# A helical minibinder against TnpV

Target, the TnpV protein: MSDKINSTGQILPDVRYTDDPEELRLLKKPIGKWGRMWQDWIESTYPGEVDIYVMAAKWQIIPRQIDEKAEKRWFELDELYHRDNPRPSNDFNEILQWETACKLWVENLILKEIIFVRYDVEL

Starting binder: LEEKIKKLAELMEKVAYYIYKLLAEKDEKAKKEIRKILKERQKEFLKEYKELRKIIEELEKKNQ

Predicted starting complex, target first:
């Protein structure tokens, strides 16, 4: 396994060892867009913390947890938006604007609640 | 503060050592023992990091 270079130029081992069944389940999938966005944000904003996550063997785990959390939250917020903001009409352009506003609102909340977050590491 | 940074760096080196020892080991019984040691070193490392982080956060509050 090749090491990954972080934003400070440090070589990070590709640490994936675990005996936790939940973490083993998570590792079966690649990191998705939400998890990668979080990793990029940590690397750019708190580069010194990348080593903390790597040393605790969570650098490969947390982004996968974020992927699942963000996907679940996305559907919850999408449903909530449509309940609170009824379909405006049968006009295609108004429906498109409505759905676009929903997506922007949902994505903004996911970014604030889940992606731009420093997570405490527990063992 | 200087001493805590040095201790944290030493713990990082210990954690890294057992990570690489685990990755190189092929015997499953030996891997299991290395994992136990690694987990204990990781707990020590995280404890020292959390203590250092609190000190840094207190210093940042004074500068606000």
């Amino acid at each position: 396994m090749s090491d990954k270079i972080n934003s400070t130029g440090q070589i990070l081992p590709d640490v994936r060892y675990t005996d936790d069944p939940e973490e083993l389940r998570l590792l079966k999938k690649p990191i998705g867009k939400w998890g990668r966005m979080w990793q990029d944000w940590i690397e750019s904003t708190y580069p010194g913390e990348v080593d903390i996550y790597v040393m605790a063997a969570k650098w490969q785990i947390i982004p996968r947890q974020i992927d699942e959390k963000a996907e679940k939250r996305w559907f919850e917020l999408d449903e909530l938006y449509h309940r609170d903001n009824p379909r405006p009409s049968n006009d295609f352009n108004e429906i498109l604007q409505w759905e676009t506003a929903c997506k922007l609102w949902v994505e903004n909340l996911i970014l604030k609640e889940i992606i731009f977050v420093r997570y405490d590491v527990e063992l | 503060l200087e001493e805590k940074i040095k201790k944290l760096a030493e713990l990082m080196e210990k954690v890294a050592y057992y990570i690489y020892k685990l990755l190189a080991e092929k015997d499953e019984k030996a891997k299991k023992e290395i994992r136990k040691i690694l987990k204990e070193r990781q707990k020590e490392f995280l404890k020292e990091y959390k203590e250092l982080r609190k000190i840094i956060e207190e210093l940042e509050k004074k500068n606000q």

Every structure and outcome described here was predicted by computation, and none was checked in an experiment.

## The contact faces of the two helices

The first step made the binder changes K31S+R41I+Q42V. K31 and R41 had no lasting contact with the target, whereas Q42 hydrogen-bonded to target Y17 and the M55 backbone and lay against A56. The modelled interface deteriorated, and the starting binder remained the best design so far. The variant could not be placed reliably. Valine cannot make glutamine's side-chain hydrogen bonds, which may have mattered in this combination, but its effect was not isolated.

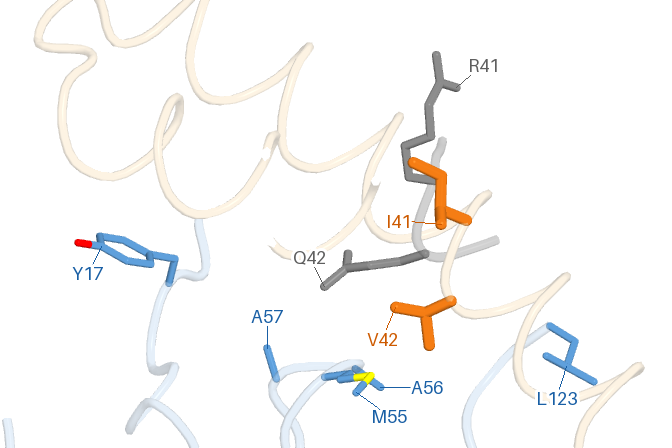
Q42V and R41I near target Y17, M55, A56 and L123, with old side chains in gray, new ones in orange and target residues in blue. These views use one predicted model apiece and draw its polar contacts as dashes; the description keeps to bonds found in a majority of the models.

Step 2 was L22K+K43T+L46R. Binder L22 had rested on target Y17, K43 on L123, and L46 among A56, V121 and L123. These changes were predicted to destabilize the complex severely, and no dependable arrangement emerged. Putting charges where two leucines had met largely nonpolar surfaces was a likely cause.

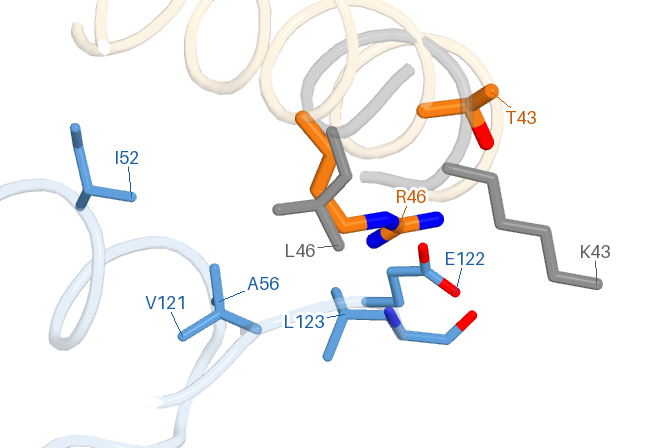
L46R and K43T with target I52, A56, V121, E122 and L123.

In step 3, I19F+R41K+Y49R, binder I19 had touched target Y17 and R41 had no regular partner. Binder Y49 had hydrogen-bonded to target E49 while leaning on I52. The modelled interface deteriorated sharply, leaving its geometry uncertain. Arginine could in principle pair with the glutamate, but it may have replaced the tyrosine ring poorly against I52.

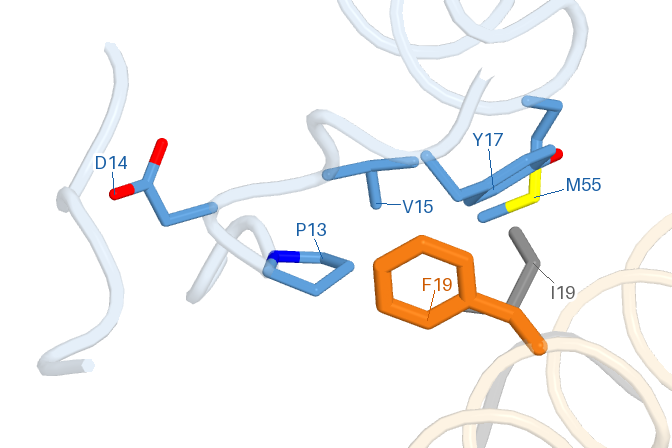
I19F, overlaid on the earlier pose, near target P13, V15, Y17 and M55.

Step 4 combined M12V+R53D. Binder M12 had only grazed target M55, while R53 formed a salt bridge with target D120 close to the like-charged R118. The complex was predicted to be less stable, with no clear placement of the binder. Reversing the charge may have traded repulsion from R118 for repulsion from D120.

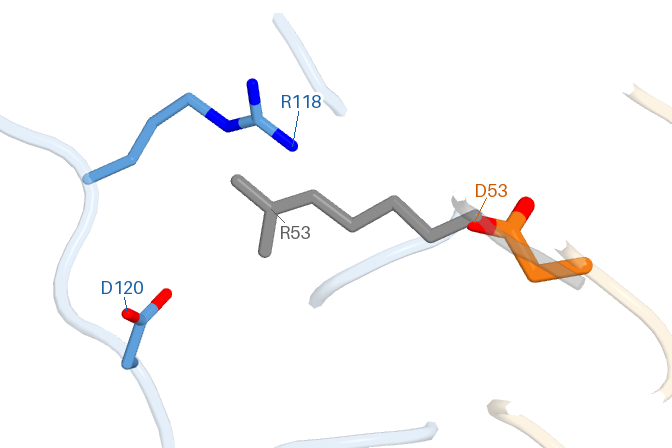
R53D beside target R118 and D120.

## Around target I52 and M55

Step 5, Q42E+L46I, altered the binder glutamine that bonded to target Y17 and M55, and the leucine lying against target A56, V121 and L123. A large deterioration of the modelled interface followed, and new contacts could not be assigned. Charged glutamate lacks the amide hydrogens that can bond to a backbone carbonyl, and isoleucine branches closer to the helix than leucine. Either difference could have spoiled the fit.

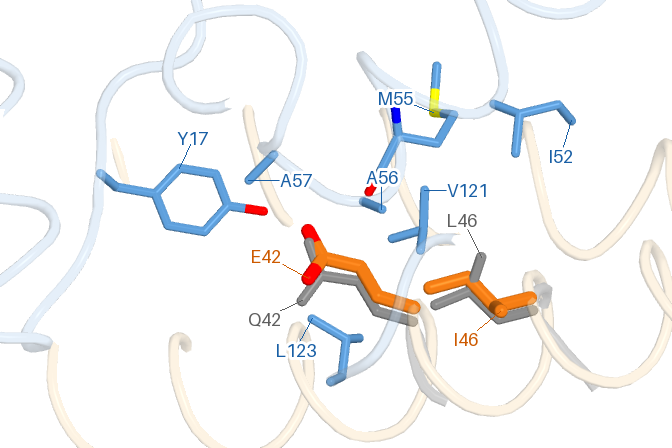
Q42E and L46I, superimposed on the earlier pose, among target Y17, M55, A56, V121 and L123.

Q42N+F45H, in step 6, changed the same glutamine along with binder F45, whose ring lay across target I52 and M55. The pair was predicted to be strongly destabilizing and gave no trustworthy structure of the complex. Asparagine may have been too short for the hydrogen bonds, or histidine too polar for the hydrophobic patch.

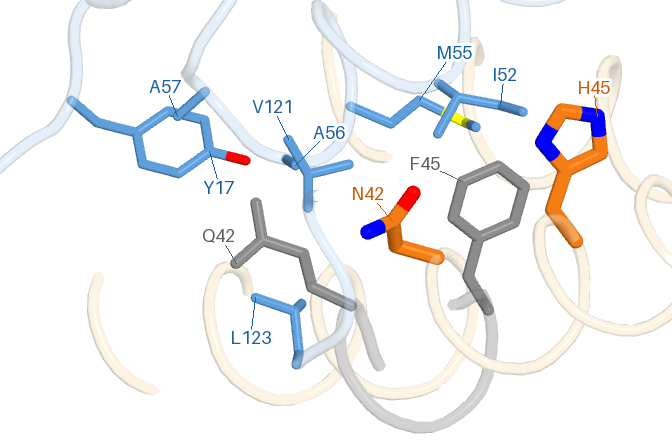
Q42N and F45H facing target Y17, I52, M55 and A56.

Step 7 introduced V15G+Y49Q, where binder V15 had contacted target M55, and Y49 had met target E49 and I52. The modelled interface became far poorer, and the binder's position was unresolved. Both changes removed nonpolar surface, and glycine may also have loosened the first helix.

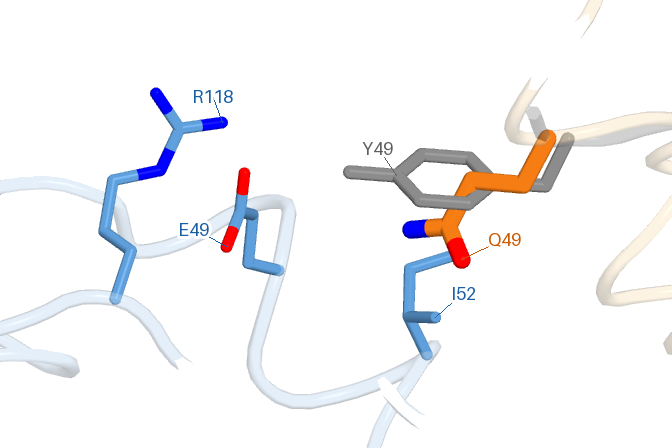
Y49Q, placed on the earlier pose, with target E49, I52 and R118.

Step 8 was Q42S+Y49R+R53K. These binder residues had made polar contacts with target Y17 and M55, with E49, and with D120, respectively. Predicted stability fell steeply, and no convincing arrangement was found. Altering the reach of so many polar groups at once may have left them without partners.

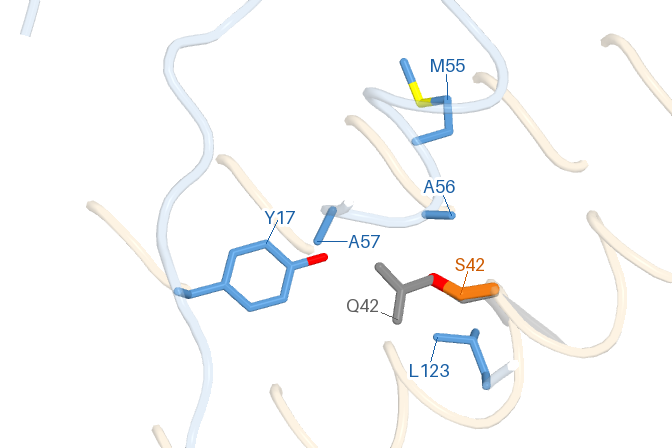
Q42S, overlaid on the earlier pose, near target Y17, M55 and A56.

In step 9, V15F+K39W+K50I, binder V15 had sat against target M55, and K39 had brushed target D19 and L123. Binder K50 had hydrogen-bonded to the target's V121 backbone and formed a salt bridge with E122. The modelled interface deteriorated greatly, with no reliable contacts to inspect. The larger rings may have crowded the interface, and isoleucine could supply neither of the polar interactions of K50.

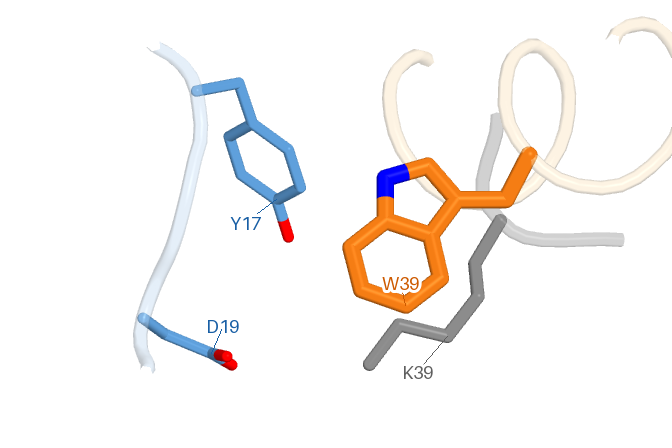
K39W next to target Y17 and D19.

Step 10 applied M12Y+Q42V, still to the starting binder. Binder M12 had made only glancing contact with target M55, and Q42 had engaged Y17, M55 and A56. The modelled interface improved greatly, and this became the best design so far.

Binder Y12 now lay against target L12 and M55 and hydrogen-bonded to D51, while V42 met target M55 and L123. The first helix also changed partners: binder I19 and L22 left target Y17, I19 reached target L12 and P13, and L23 joined it on P13. On the second helix, binder L46 lost target A56.

Tyrosine plausibly suited this site by offering a ring to the nonpolar residues and a hydroxyl to the aspartate. Q42V had also been part of the unfavorable first step, which hinted that Y12 mattered, but neither change was tested alone.

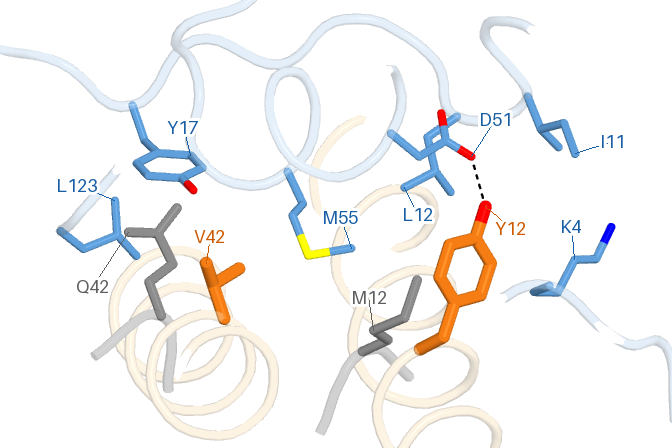
M12Y and Q42V with target L12, Y17, D51, M55 and L123.

## The surface outside the contact face

Step 11 added A9E+K29E+E60I to that design, at binder positions that had no persistent target contact. The changes were predicted to stabilize the complex substantially, and all were carried forward in the best design so far. The new residues made no steady contact either. Elsewhere, binder L46 gained contact with target E122, and binder R53 lost a salt bridge to target E49 that it had formed in the preceding design. These small shifts did not explain so large a gain.

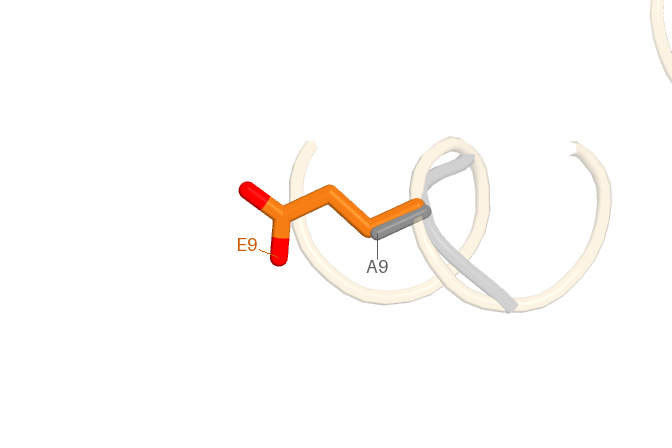
A9E, with no target residue near enough to be drawn.

## The hydrophobic center and the patch at target Y17

Step 12 tried R35L+F45S. In the best design so far, binder R35 rested on target Y17, and F45 covered target I52 and M55. The modelled interface deteriorated badly, and the binder had no well-defined position. Serine probably left the hydrophobic patch uncovered, although R35L may have contributed.

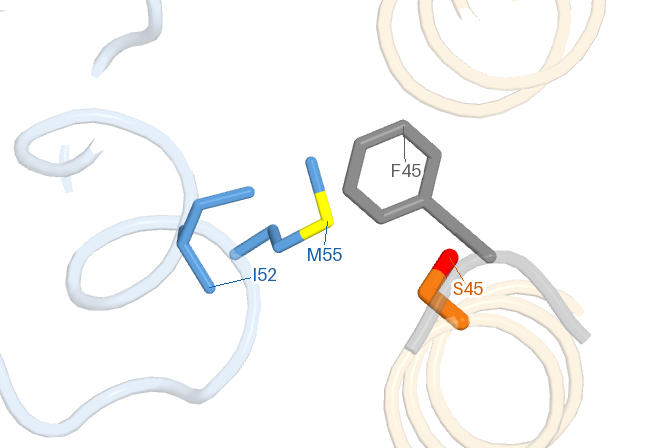
F45S, superimposed on the earlier pose, opposite target I52 and M55.

Y12W+R53N came in step 13. Binder Y12 had touched target L12, D51 and M55 and hydrogen-bonded to D51, while R53 sat near target R118. A major loss of stability was predicted, without a dependable structure. Tryptophan is larger than tyrosine and lacks its hydroxyl, which may have outweighed any relief of charge repulsion at position 53.

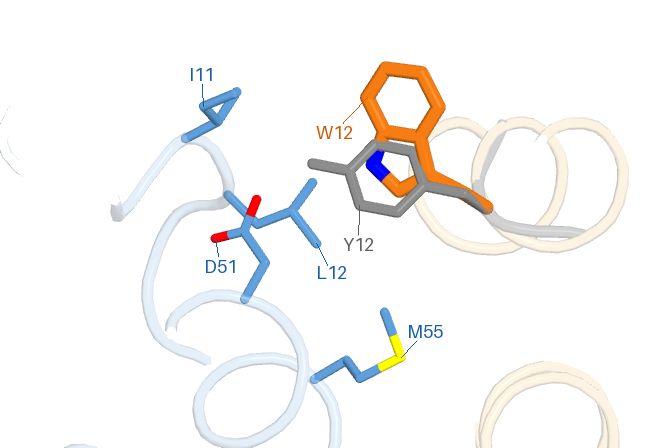
Y12W, set on the earlier pose, among target I11, L12, D51 and M55.

Step 14 was K39L+K43I+F45W. Both binder lysines had lain against target L123, K39 also against Y17, and F45 against I52 and M55. The modelled interface was far worse, and its contacts could not be trusted. Lysine already offers a flexible hydrocarbon stem for packing, so the branched replacements, like the larger ring, may simply have fitted less well.

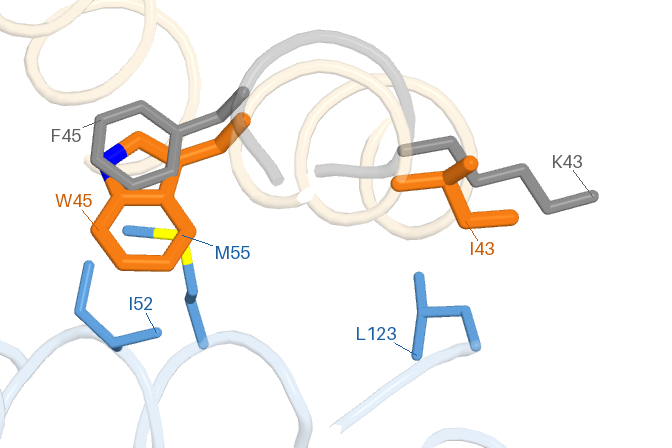
F45W and K43I, overlaid on the earlier pose, with target I52, M55 and L123.

In step 15, R35I+V42F+F45V, binder R35 had contacted target Y17, V42 had met M55 and L123, and F45 had met I52 and M55. The combination was predicted to destabilize the complex heavily and left the binding mode unclear. Moving the aromatic ring one helical turn may have crowded one site while opening a gap at the other.

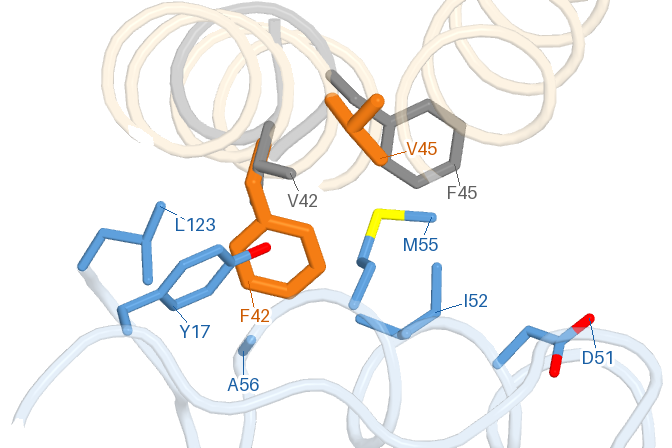
V42F and F45V, placed on the earlier pose, near target I52, M55, A56 and L123.

## From target L12 and P13 across the interface

Step 16 paired A16L+F45W. Binder A16 had just reached target L12, and F45 had spanned target I52 and M55. The modelled interface deteriorated steeply, with no secure placement. Both changes added bulk, perhaps more than there was room for. As in step 14, the effect of tryptophan could not be separated from that of the accompanying sequence change.

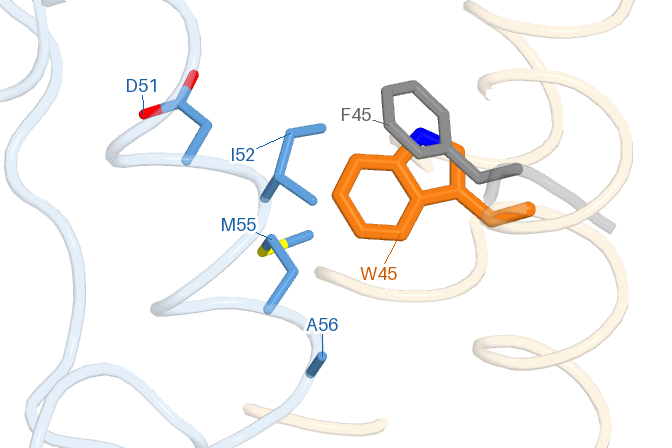
F45W beside target D51, I52, M55 and A56.

Step 17, Y12K+K39R, replaced the binder tyrosine lying among target L12, D51 and M55, and the lysine on target Y17 and L123. The complex was predicted to be much less stable, and its geometry was unresolved. Lysine might have paired with D51, but it probably could not reproduce the broad nonpolar contact of a ring.

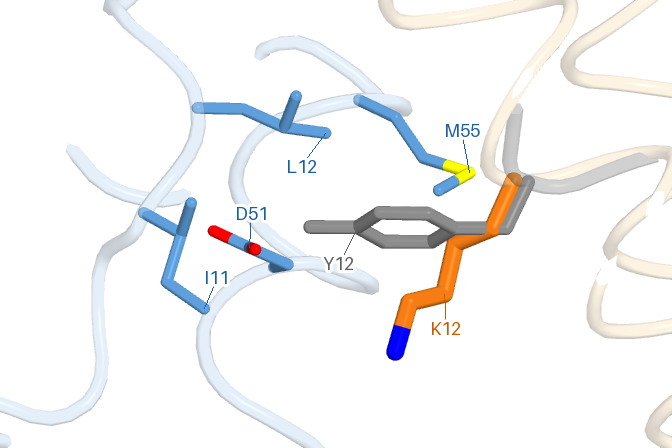
Y12K, superimposed on the earlier pose, with target I11, L12, D51 and M55.

Step 18 made A16I+L46Y, where binder A16 had skimmed target L12 and L46 had rested on target E122. The modelled interface deteriorated greatly, although here the new contacts could be read. Binder I16 pressed against target L12. Y46 touched target I52, D120 and V121 and hydrogen-bonded to D120 and the V121 backbone. Binder V42 also gained target A56, and R53 regained its salt bridge with E49.

In exchange, binder Y12 lost its packing against target D51, I19 lost target L12, and K39 lost target L123. The larger side chains may have levered the helices out of a better overall fit, at a cost that new hydrogen bonds did not repay.

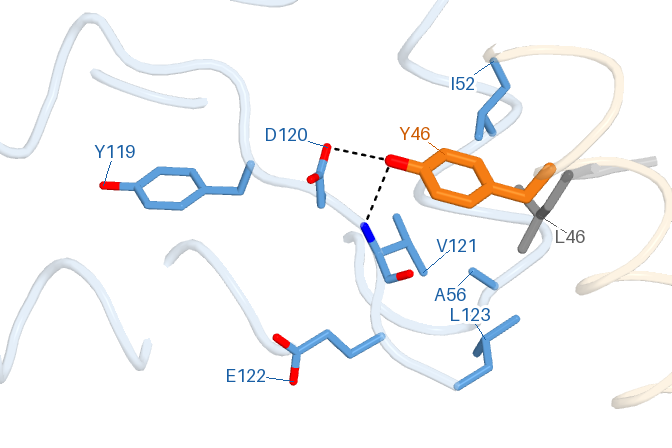
L46Y among target I52, D120, V121 and E122.

In step 19, L23W+L38E, binder L23 had lain on target P13 and L38 on target Y17. The changes were predicted to be highly destabilizing, and no credible arrangement remained. Tryptophan may have been too bulky beside the proline, or glutamate too costly to strip of water against the tyrosine ring.

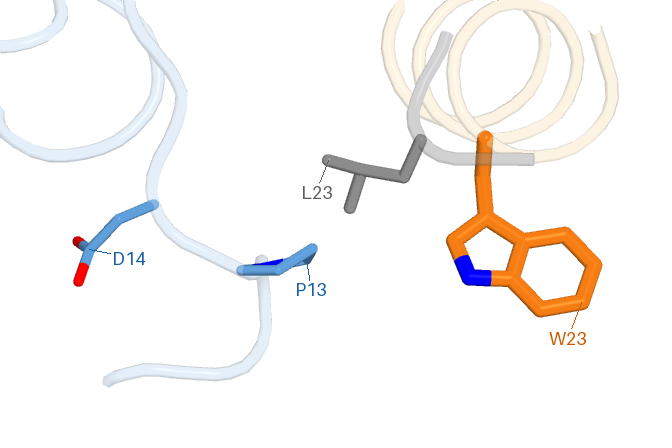
L23W, overlaid on the earlier pose, beside target P13 and D14.

## The interface as a whole

The best design overall came from step 11 and carried A9E+M12Y+K29E+Q42V+E60I. Its interface was modelled with confidence and was predicted to be far better than that of the starting binder.

Final binder: LEEKIKKLEELYEKVAYYIYKLLAEKDEEAKKEIRKILKERVKEFLKEYKELRKIIEELIKKNQ

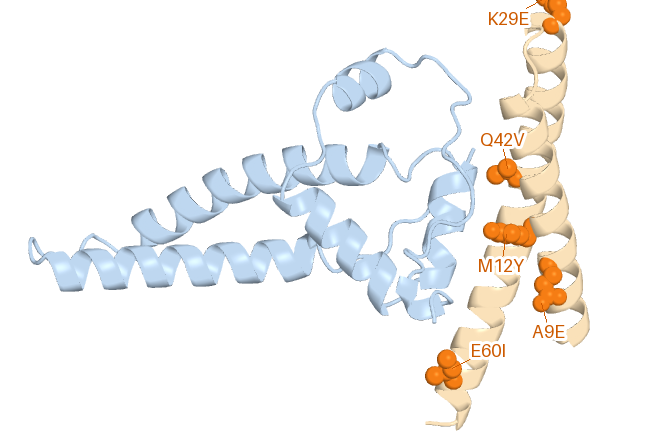
The whole final complex, with the target in pale blue, the binder in pale orange and side chains that differ from the start as orange spheres.

The predictions favored a closely fitted hydrophobic center, with binder V15, V42 and F45 around target M55, and F45 also covering I52. Flanking it, they favored tyrosines that combined packing with a hydrogen bond to an acidic residue: binder Y12 with target D51, and binder Y49 with target E49.

Around this center, the preferred design placed nonpolar or aromatic side chains, I19, Y20 and L23, on target P13. Binder L38 and the long side chains of R35, K39 and K43 covered target Y17 and L123 between them. Binder L46 met target E122, and K50 donated a hydrogen bond to the target's V121 backbone. The combination of binder E9, E29 and I60 was also favored, for reasons the contacts did not reveal.

The predictions disfavored combinations that replaced binder Y12, F45 or Y49, put charge at positions 22, 38, 42 or 46, or added bulk at 15, 16, 19, 23 or 46. Because every step changed several residues, these preferences were firmer for the combinations than for any single position.